# Reshaping a nanobody against a bacterial ABM domain

The surface that this nanobody covered on its target, a bacterial ABM domain-containing protein, consisted of two helical stretches and a loop following the first. It offered hydrophobic side chains, scattered charges and exposed backbone groups.

Target sequence: MFARVRITSGVPEKIDDGIRHFRENVVASYKDVAGFKGAYLLVNRKNGKVVGITLWDAEDNMRATEKASEQLRAAGSQVVSGTTPPPEEYEVVVQP

Starting nanobody: QVQLQESGGGLVQAGGSLRLSCAASRSDFSIYNMNWYRQPPGMQRELVATILGITSTNYADSVKGRFTISRDRARNTVYLQMNSLKPEDTGVYYCNAEALGTTRAGVYDYWGQGTQVTVSS

Predicted starting complex, target first:
Amino acid sequence: MFARVRITSGVPEKIDDGIRHFRENVVASYKDVAGFKGAYLLVNRKNGKVVGITLWDAEDNMRATEKASEQLRAAGSQVVSGTTPPPEEYEVVVQP
Amino acid sequence: QVQLQESGGGLVQAGGSLRLSCAASRSDFSIYNMNWYRQPPGMQRELVATILGITSTNYADSVKGRFTISRDRARNTVYLQMNSLKPEDTGVYYCNAEALGTTRAGVYDYWGQGTQVTVSS
């Protein structure tokens, strides 16, 4: 299992808008996509950091979504008036 | 395969309104971005409006405040509400969908046949 992780430093007051964007645009776009296994959106309301995680059954399936992922990231960064460094990619080696 | 069907074009007087619709067939694809383009007479096709996911919209400067793109999740349909139409809005309007494969990984790009919009003085 593979994960794409994006960390956005946003404005705390706009976090709820970012959550809505993730639910309505990101998750909705990946539903039923080949190899999609789920997603998490983590928020720290004190500092405005938002961590988006998408899970994929194979690296090739994750890489096939790179263009869509960048478009969705760019929209999300605007919604929270934030910045998002390049994504980090990981293999999931422990899952309870 | 995704098939796109536009409707709602026609002839309208300046200041009038039209609502374009673009219905996508059900398919083995997840549509993540839907767009309206237009091709004015003698000009290149230009992007008019986008809807990424369900609620993330963007507009060309020439149509901001007059045009609204929206998407009906249940009907798999995108709309373009065009208000305060001007002769400069005349052209063929094309629906475009960007999609991801549901059974096999892939990025796909589909176009409708276009619908004519003519705005008279």

All structures and binding effects described here were computed, and none was measured. Residues are numbered sequentially along each chain, without an antibody numbering scheme.

All three binding loops took part at the start. In CDR1, the binder's Ser30 and Tyr32 hydrogen-bonded to the target's Ser29 backbone and Gln71, respectively. In CDR2, Ile54 and Thr55 bonded to the first helix, while Leu52 rested against the second. In CDR3, Glu98 paired with target Lys67, Leu100 nestled among target Tyr30, Val33, Thr65 and Ala68, and Gly101 and Thr102 bonded backbone to backbone with target Ala34.

## Round 1: T55A, G101M, T102G, V107P

With T55A, G101M, T102G and V107P, the binder's predicted hold on the target loosened greatly compared with the starting design. No reliable pose emerged. Alanine lacks the hydroxyl that Thr55 had offered target Glu24 and Asn25, and the CDR3 swaps may have disturbed the backbone pairing with target Ala34.

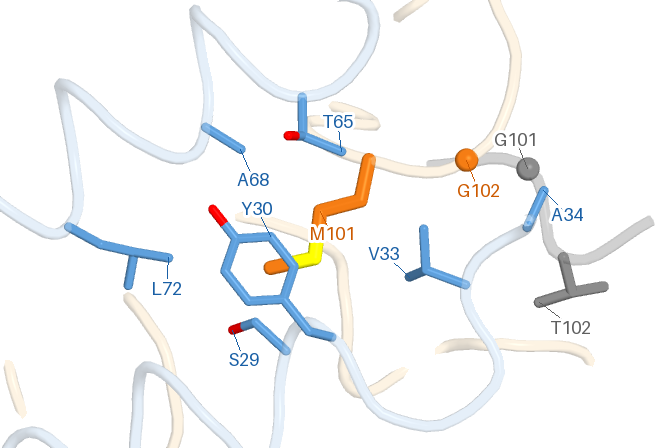
G101M and T102G are overlaid on the earlier pose near target Val33 and Ala34, with old side chains gray, new ones orange and target residues blue. Each close-up shows one of several predicted models, with close polar atoms joined by dashes; the text counts only contacts that most of the models share.

## Round 2: I54N

Carrying I54N, the binder was predicted to bind better than the starting design. Ile54 had bonded to target Asn25 through its backbone. Asparagine kept that bond and added one to the backbone of target Glu24, suggesting that an amide suited this polar patch better than a hydrocarbon. The swap was carried forward.

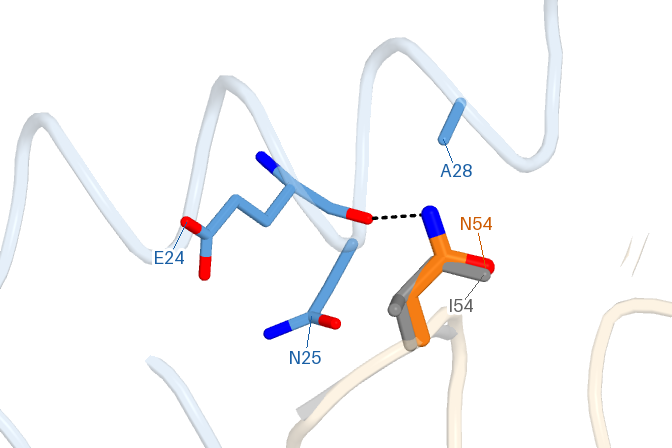
I54N is shown with target Glu24, Asn25 and Ala28.

## Round 3: L52R, G53R, T103Y, R104W

After L52R, G53R, T103Y and R104W, predicted affinity fell far below that of the best design so far. The variant could not be placed with confidence. Leu52 had lain against target Gln71 and Leu72, while the other three residues had only grazed the target. Two adjacent arginines may have been too bulky for CDR2.

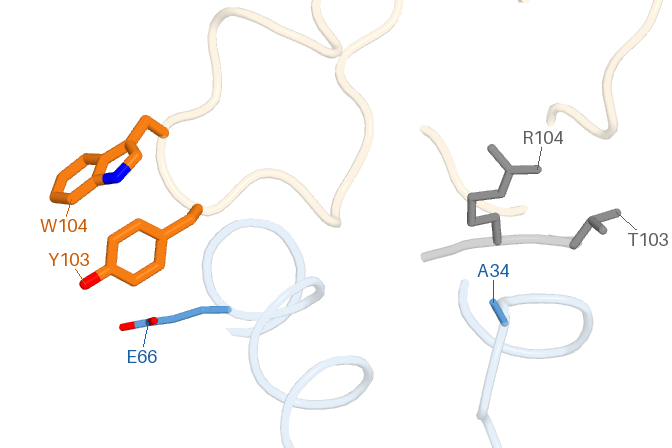
T103Y and R104W are overlaid on the earlier pose near target Ala34 and Glu66.

## Round 4: N33L, E98D, L100R, V107Y

The binder with N33L, E98D, L100R and V107Y was expected to bind far less avidly than the best design so far. Its pose was uncertain. Plausibly, arginine brought an unwelcome charge into Leu100's largely hydrophobic seat, while the shorter Asp98 struggled to reach target Lys67.

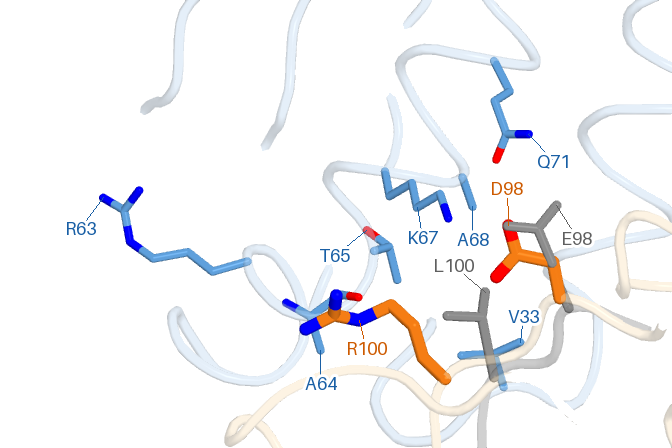
L100R and E98D are overlaid on the earlier pose near target Val33, Lys67 and Ala68.

## Round 5: L52Q, G53L, S56R, T103N

With L52Q, G53L, S56R and T103N in place, the modelled binder fell far short of the best design so far. Leu53 took over from position 52 against target Leu72, and Arg56 bonded to target Gln78. However, binder Asn54 lost its bonds to the first helix, and binder Tyr32 its bond to target Gln71. The new contacts apparently could not compensate.

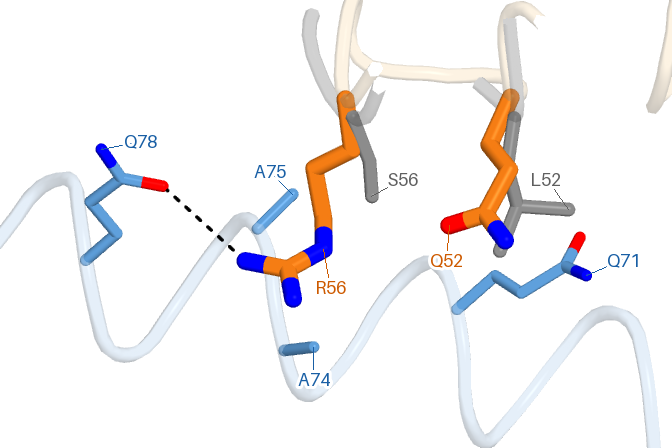
S56R and L52Q are shown near target Gln71, Ala75 and Gln78, with the old binder overlaid on the new pose.

## Round 6: L52T

As a variant of the best design so far, L52T was predicted to be a weaker binder. Threonine touched target Leu72 and Ala75 instead of Gln71 and Leu72. Binder Asn33 replaced Tyr32 in bonding to target Gln71, and CDR3 lost contacts with target Ala34 and Asn61. Leucine's shape may therefore have helped seat the whole binder.

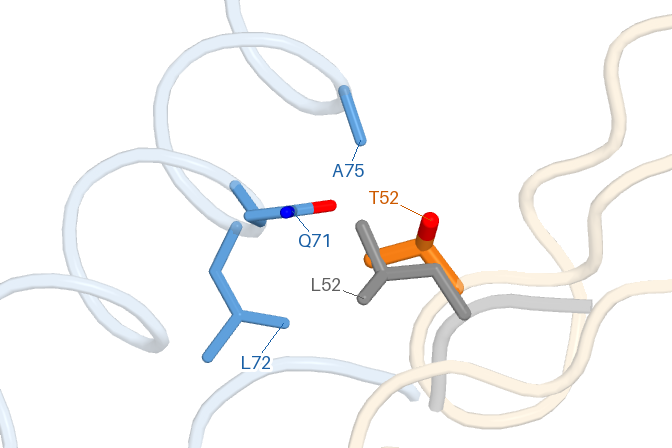
L52T is shown with target Gln71, Leu72 and Ala75.

## Round 7: S56A

With S56A, the binder's computed hold was essentially unchanged. Both serine and alanine merely brushed the target near Asn25 and Ala75, so the hydroxyl seemed dispensable. The swap was not kept.

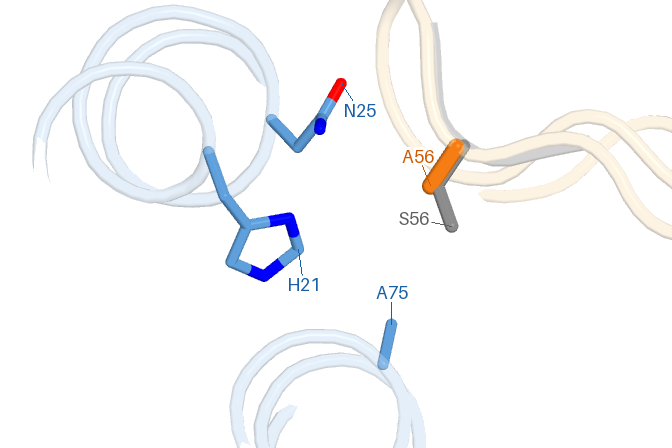
S56A is shown with target His21, Asn25 and Ala75.

## Round 8: S30V, N33A, T102I, V107D

Carrying S30V, N33A, T102I and V107D, the binder was predicted to bind better than the best design so far. Val30 traded serine's hydrogen bond for packing against target Ser29, Asp32 and Val33. Ile102 preserved threonine's contacts, and Ala33 remained peripheral.

Asp107 settled against target Lys67, which also gained a salt bridge to binder Asp109, although binder Tyr32 lost its bond to target Gln71. Broader packing and extra negative charge near the lysine may both have helped, but no swap was isolated. All four were carried forward.

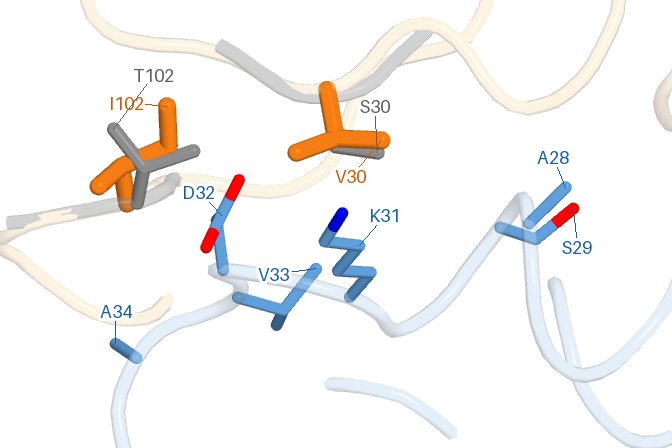
S30V and T102I are shown with target Ser29, Asp32, Val33 and Ala34.

## Round 9: A33N, L52F, I102L, D109Y

After A33N, L52F, I102L and D109Y, predicted affinity dropped sharply from the new best design. Phe52 met target Ala75 in place of Gln71 and Leu72, and Tyr109 could not maintain the salt bridge to target Lys67. Leu102 kept the existing contacts, and Asn33 gained a bond to target Gln71. Altered packing at binder position 52 was one plausible cause.

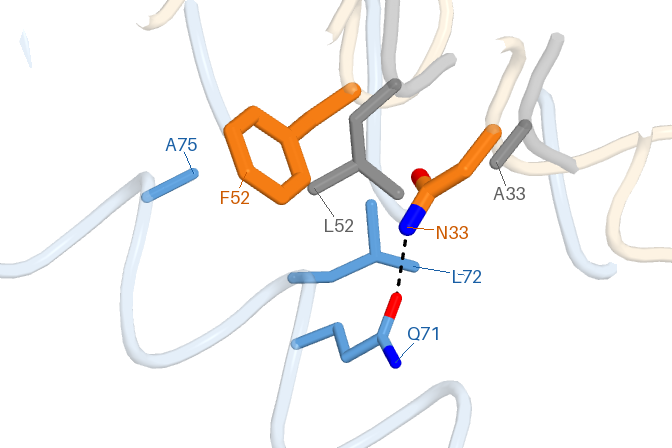
L52F and A33N are shown with target Gln71, Leu72 and Ala75.

## Round 10: V30W, N54T, T55S, G101N

The binder with V30W, N54T, T55S and G101N was expected to bind much less avidly than the best design so far. Trp30 bonded to the backbone of target Ala28 but gave up packing against target Ser29 and Asp32. Ser55 no longer leaned on target Glu24, and binder Asp109 lost its salt bridge. Hydrogen bonds at the swapped positions survived, hinting that fit mattered too.

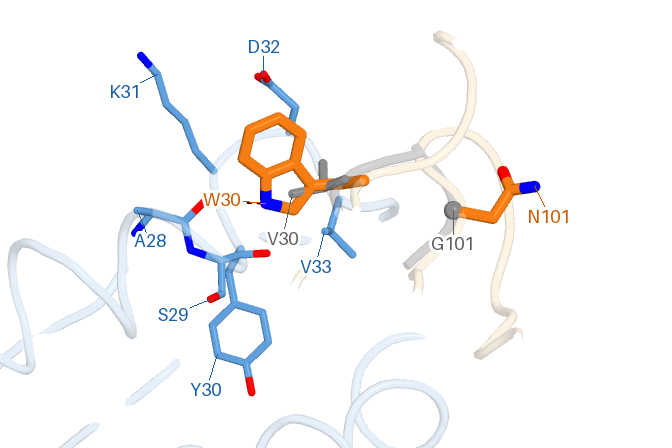
V30W and G101N are shown with target Ala28, Ser29, Asp32 and Val33.

## Round 11: V30Q

With V30Q in place, the modelled binder appeared to match the best design so far. Glutamine still lay against target Ser29 and Val33, exchanging contact with target Asp32 for a bond to the backbone of target Lys31. Binder Asp109 lost its salt bridge. Gains and losses may have balanced, and Val30 stayed.

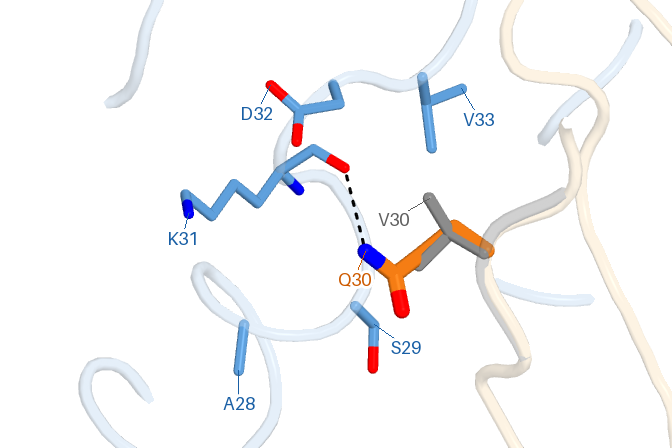
V30Q is shown with target Ser29, Lys31, Asp32 and Val33.

## Round 12: G53L, N58I, G101A, D109N

The variant with G53L, N58I, G101A and D109N was predicted to be a far weaker binder than the best design so far. Leu53 pressed against target Ser29, which glycine had scarcely reached, and binder Thr55 lost its bond to target Glu24, suggesting crowding. Ala101 kept its backbone bond, but Asn109 lacked the charge to pair with target Lys67.

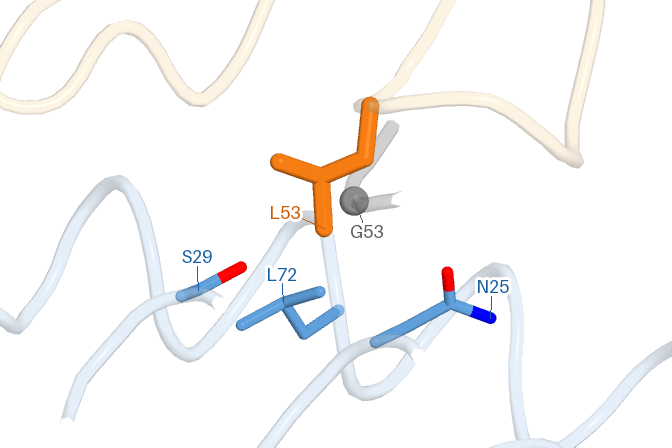
G53L is shown with target Asn25, Ser29 and Leu72.

## Round 13: R104F

With R104F, the binder's predicted hold stayed about the same. Both residues only skimmed target Ala34, probably explaining why such different chemistry was tolerated. Binder Asn54 gained a backbone bond to target Glu24 without evident benefit, and Arg104 stayed.

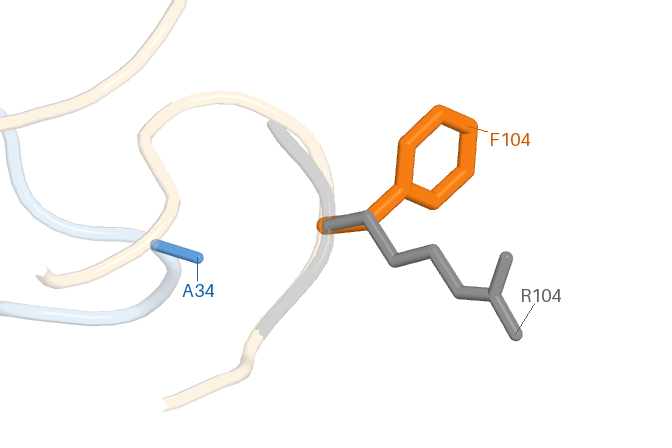
R104F is shown with target Ala34.

## Round 14: I102R

Carrying I102R, the binder was predicted to bind like the best design so far. Arginine replaced packing against target Asp32 with a salt bridge and kept the backbone bond to target Ala34. Surface charge pairs often barely repay the cost of shedding water, as may have happened here. Ile102 was retained.

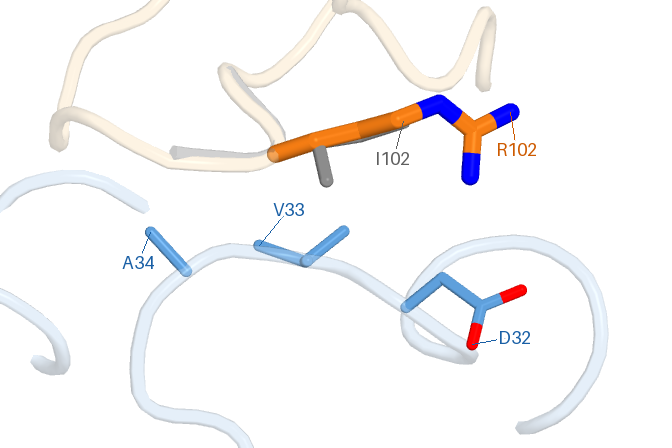
I102R is shown with target Asp32, Val33 and Ala34.

## Round 15: T55D, S56T, G101W, D107N

After T55D, S56T, G101W and D107N, computed affinity was greatly diminished against the best design so far. No dependable pose was found. Asp55 may have repelled target Glu24, threonine's former partner, and Trp101 may have obstructed the backbone pairing with target Ala34.

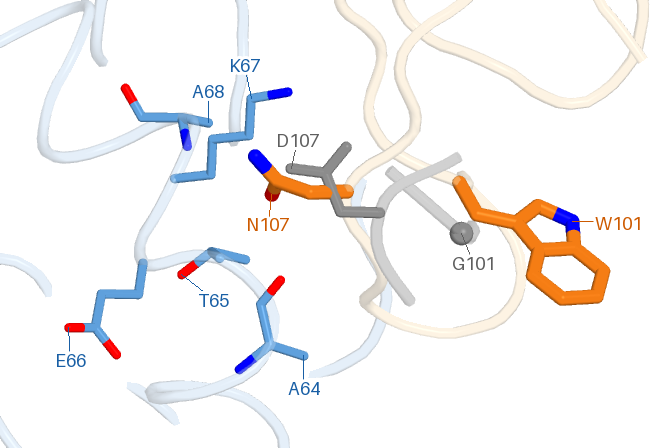
D107N and G101W are shown with target Ala64, Thr65, Lys67 and Ala68.

## Round 16: G53Q

The binder with G53Q was expected to bind far less avidly than the best design so far. Glutamine added packing against target Asn25 and Ala28, but binder Thr55 lost its bond to target Glu24 and its backbone bond to target Asn25. Binder Tyr32 also slipped off target Ser29. Glycine's small size had probably let its neighbors approach the helix.

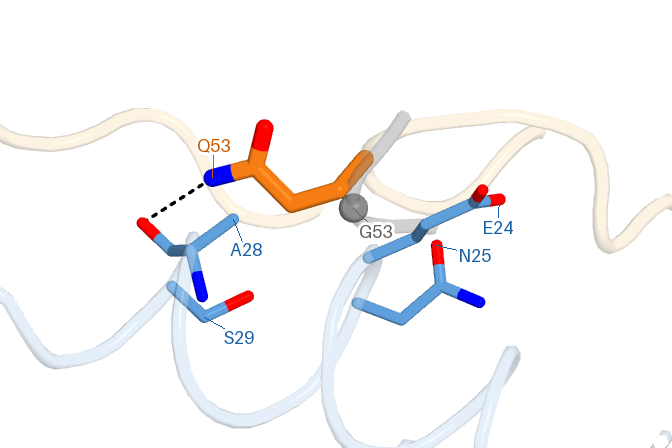
G53Q is shown with target Glu24, Asn25, Ala28 and Ser29.

## Round 17: T55S

With T55S in place, the modelled binder underperformed the best design so far. Serine kept the hydrogen bonds to target Glu24 and Asn25 but lost the packing against Glu24. Threonine's methyl group thus seemed useful, and a new backbone bond from binder Asn54 did not make up for it.

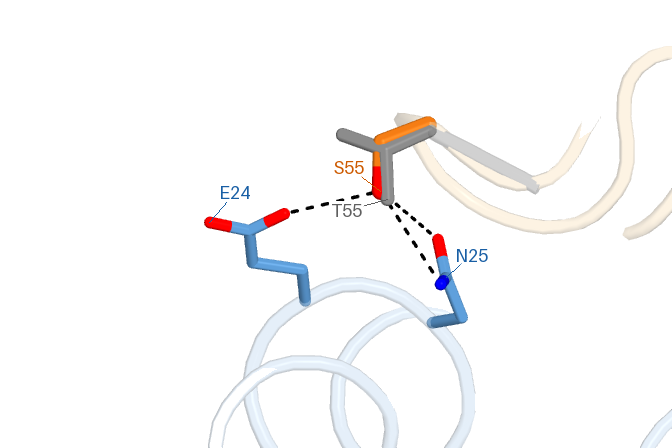
T55S is shown with target Glu24 and Asn25.

## Round 18: A105G

As a variant of the best design so far, A105G was predicted to be about equally effective. Glycine gave up alanine's packing against target Asn61, and binder Asp109 lost its salt bridge, so neither contact appeared essential. The swap was not adopted.

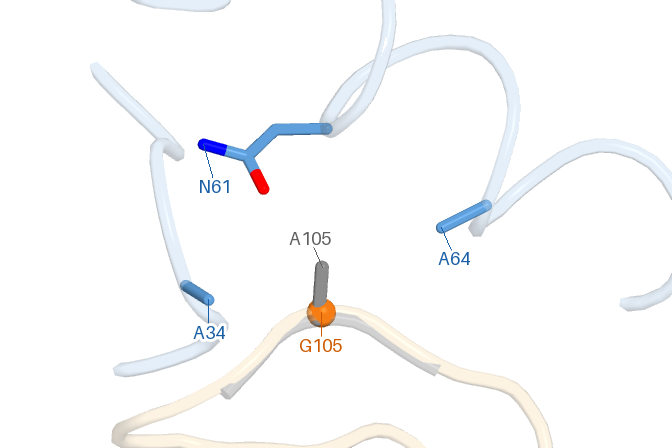
A105G is shown with target Ala34, Asn61 and Ala64.

## What this target wants from a binder

The best design overall came from round 8 and carried S30V, N33A, I54N, T102I and V107D. It was predicted to bind far better than the start, with a confidently modelled interface.

Final sequence: QVQLQESGGGLVQAGGSLRLSCAASRSDFVIYAMNWYRQPPGMQRELVATILGNTSTNYADSVKGRFTISRDRARNTVYLQMNSLKPEDTGVYYCNAEALGITRAGDYDYWGQGTQVTVSS

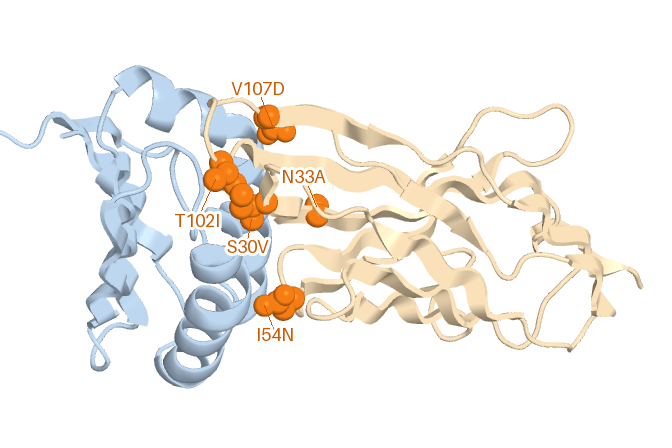
The final complex is shown with the target pale blue, the binder pale orange and side chains that differ from the start as orange spheres.

The predictions were clearest for CDR2, where single swaps separated the effects. They favored leucine at 52 against target Gln71 and Leu72, glycine at 53 for close approach, and asparagine at 54 and threonine at 55 to engage target Glu24 and Asn25.

They also favored designs with hydrophobic Leu100, compact Gly101 beside target Ala34, and acidic residues at 98 and 107 near target Lys67, although that evidence came only from combined swaps. Binder position 30 accepted valine or glutamine, and position 102 accepted isoleucine or arginine with its backbone bond intact. Binder positions 56, 104 and 105 tolerated the single swaps tried.

The predictions argued against enlarging binder Gly53 or trimming Leu52 or Thr55 and, less certainly, against charge at 100 or bulk at 101. New contacts were poor compensation whenever CDR2 lost hydrogen bonds to the target's first helix.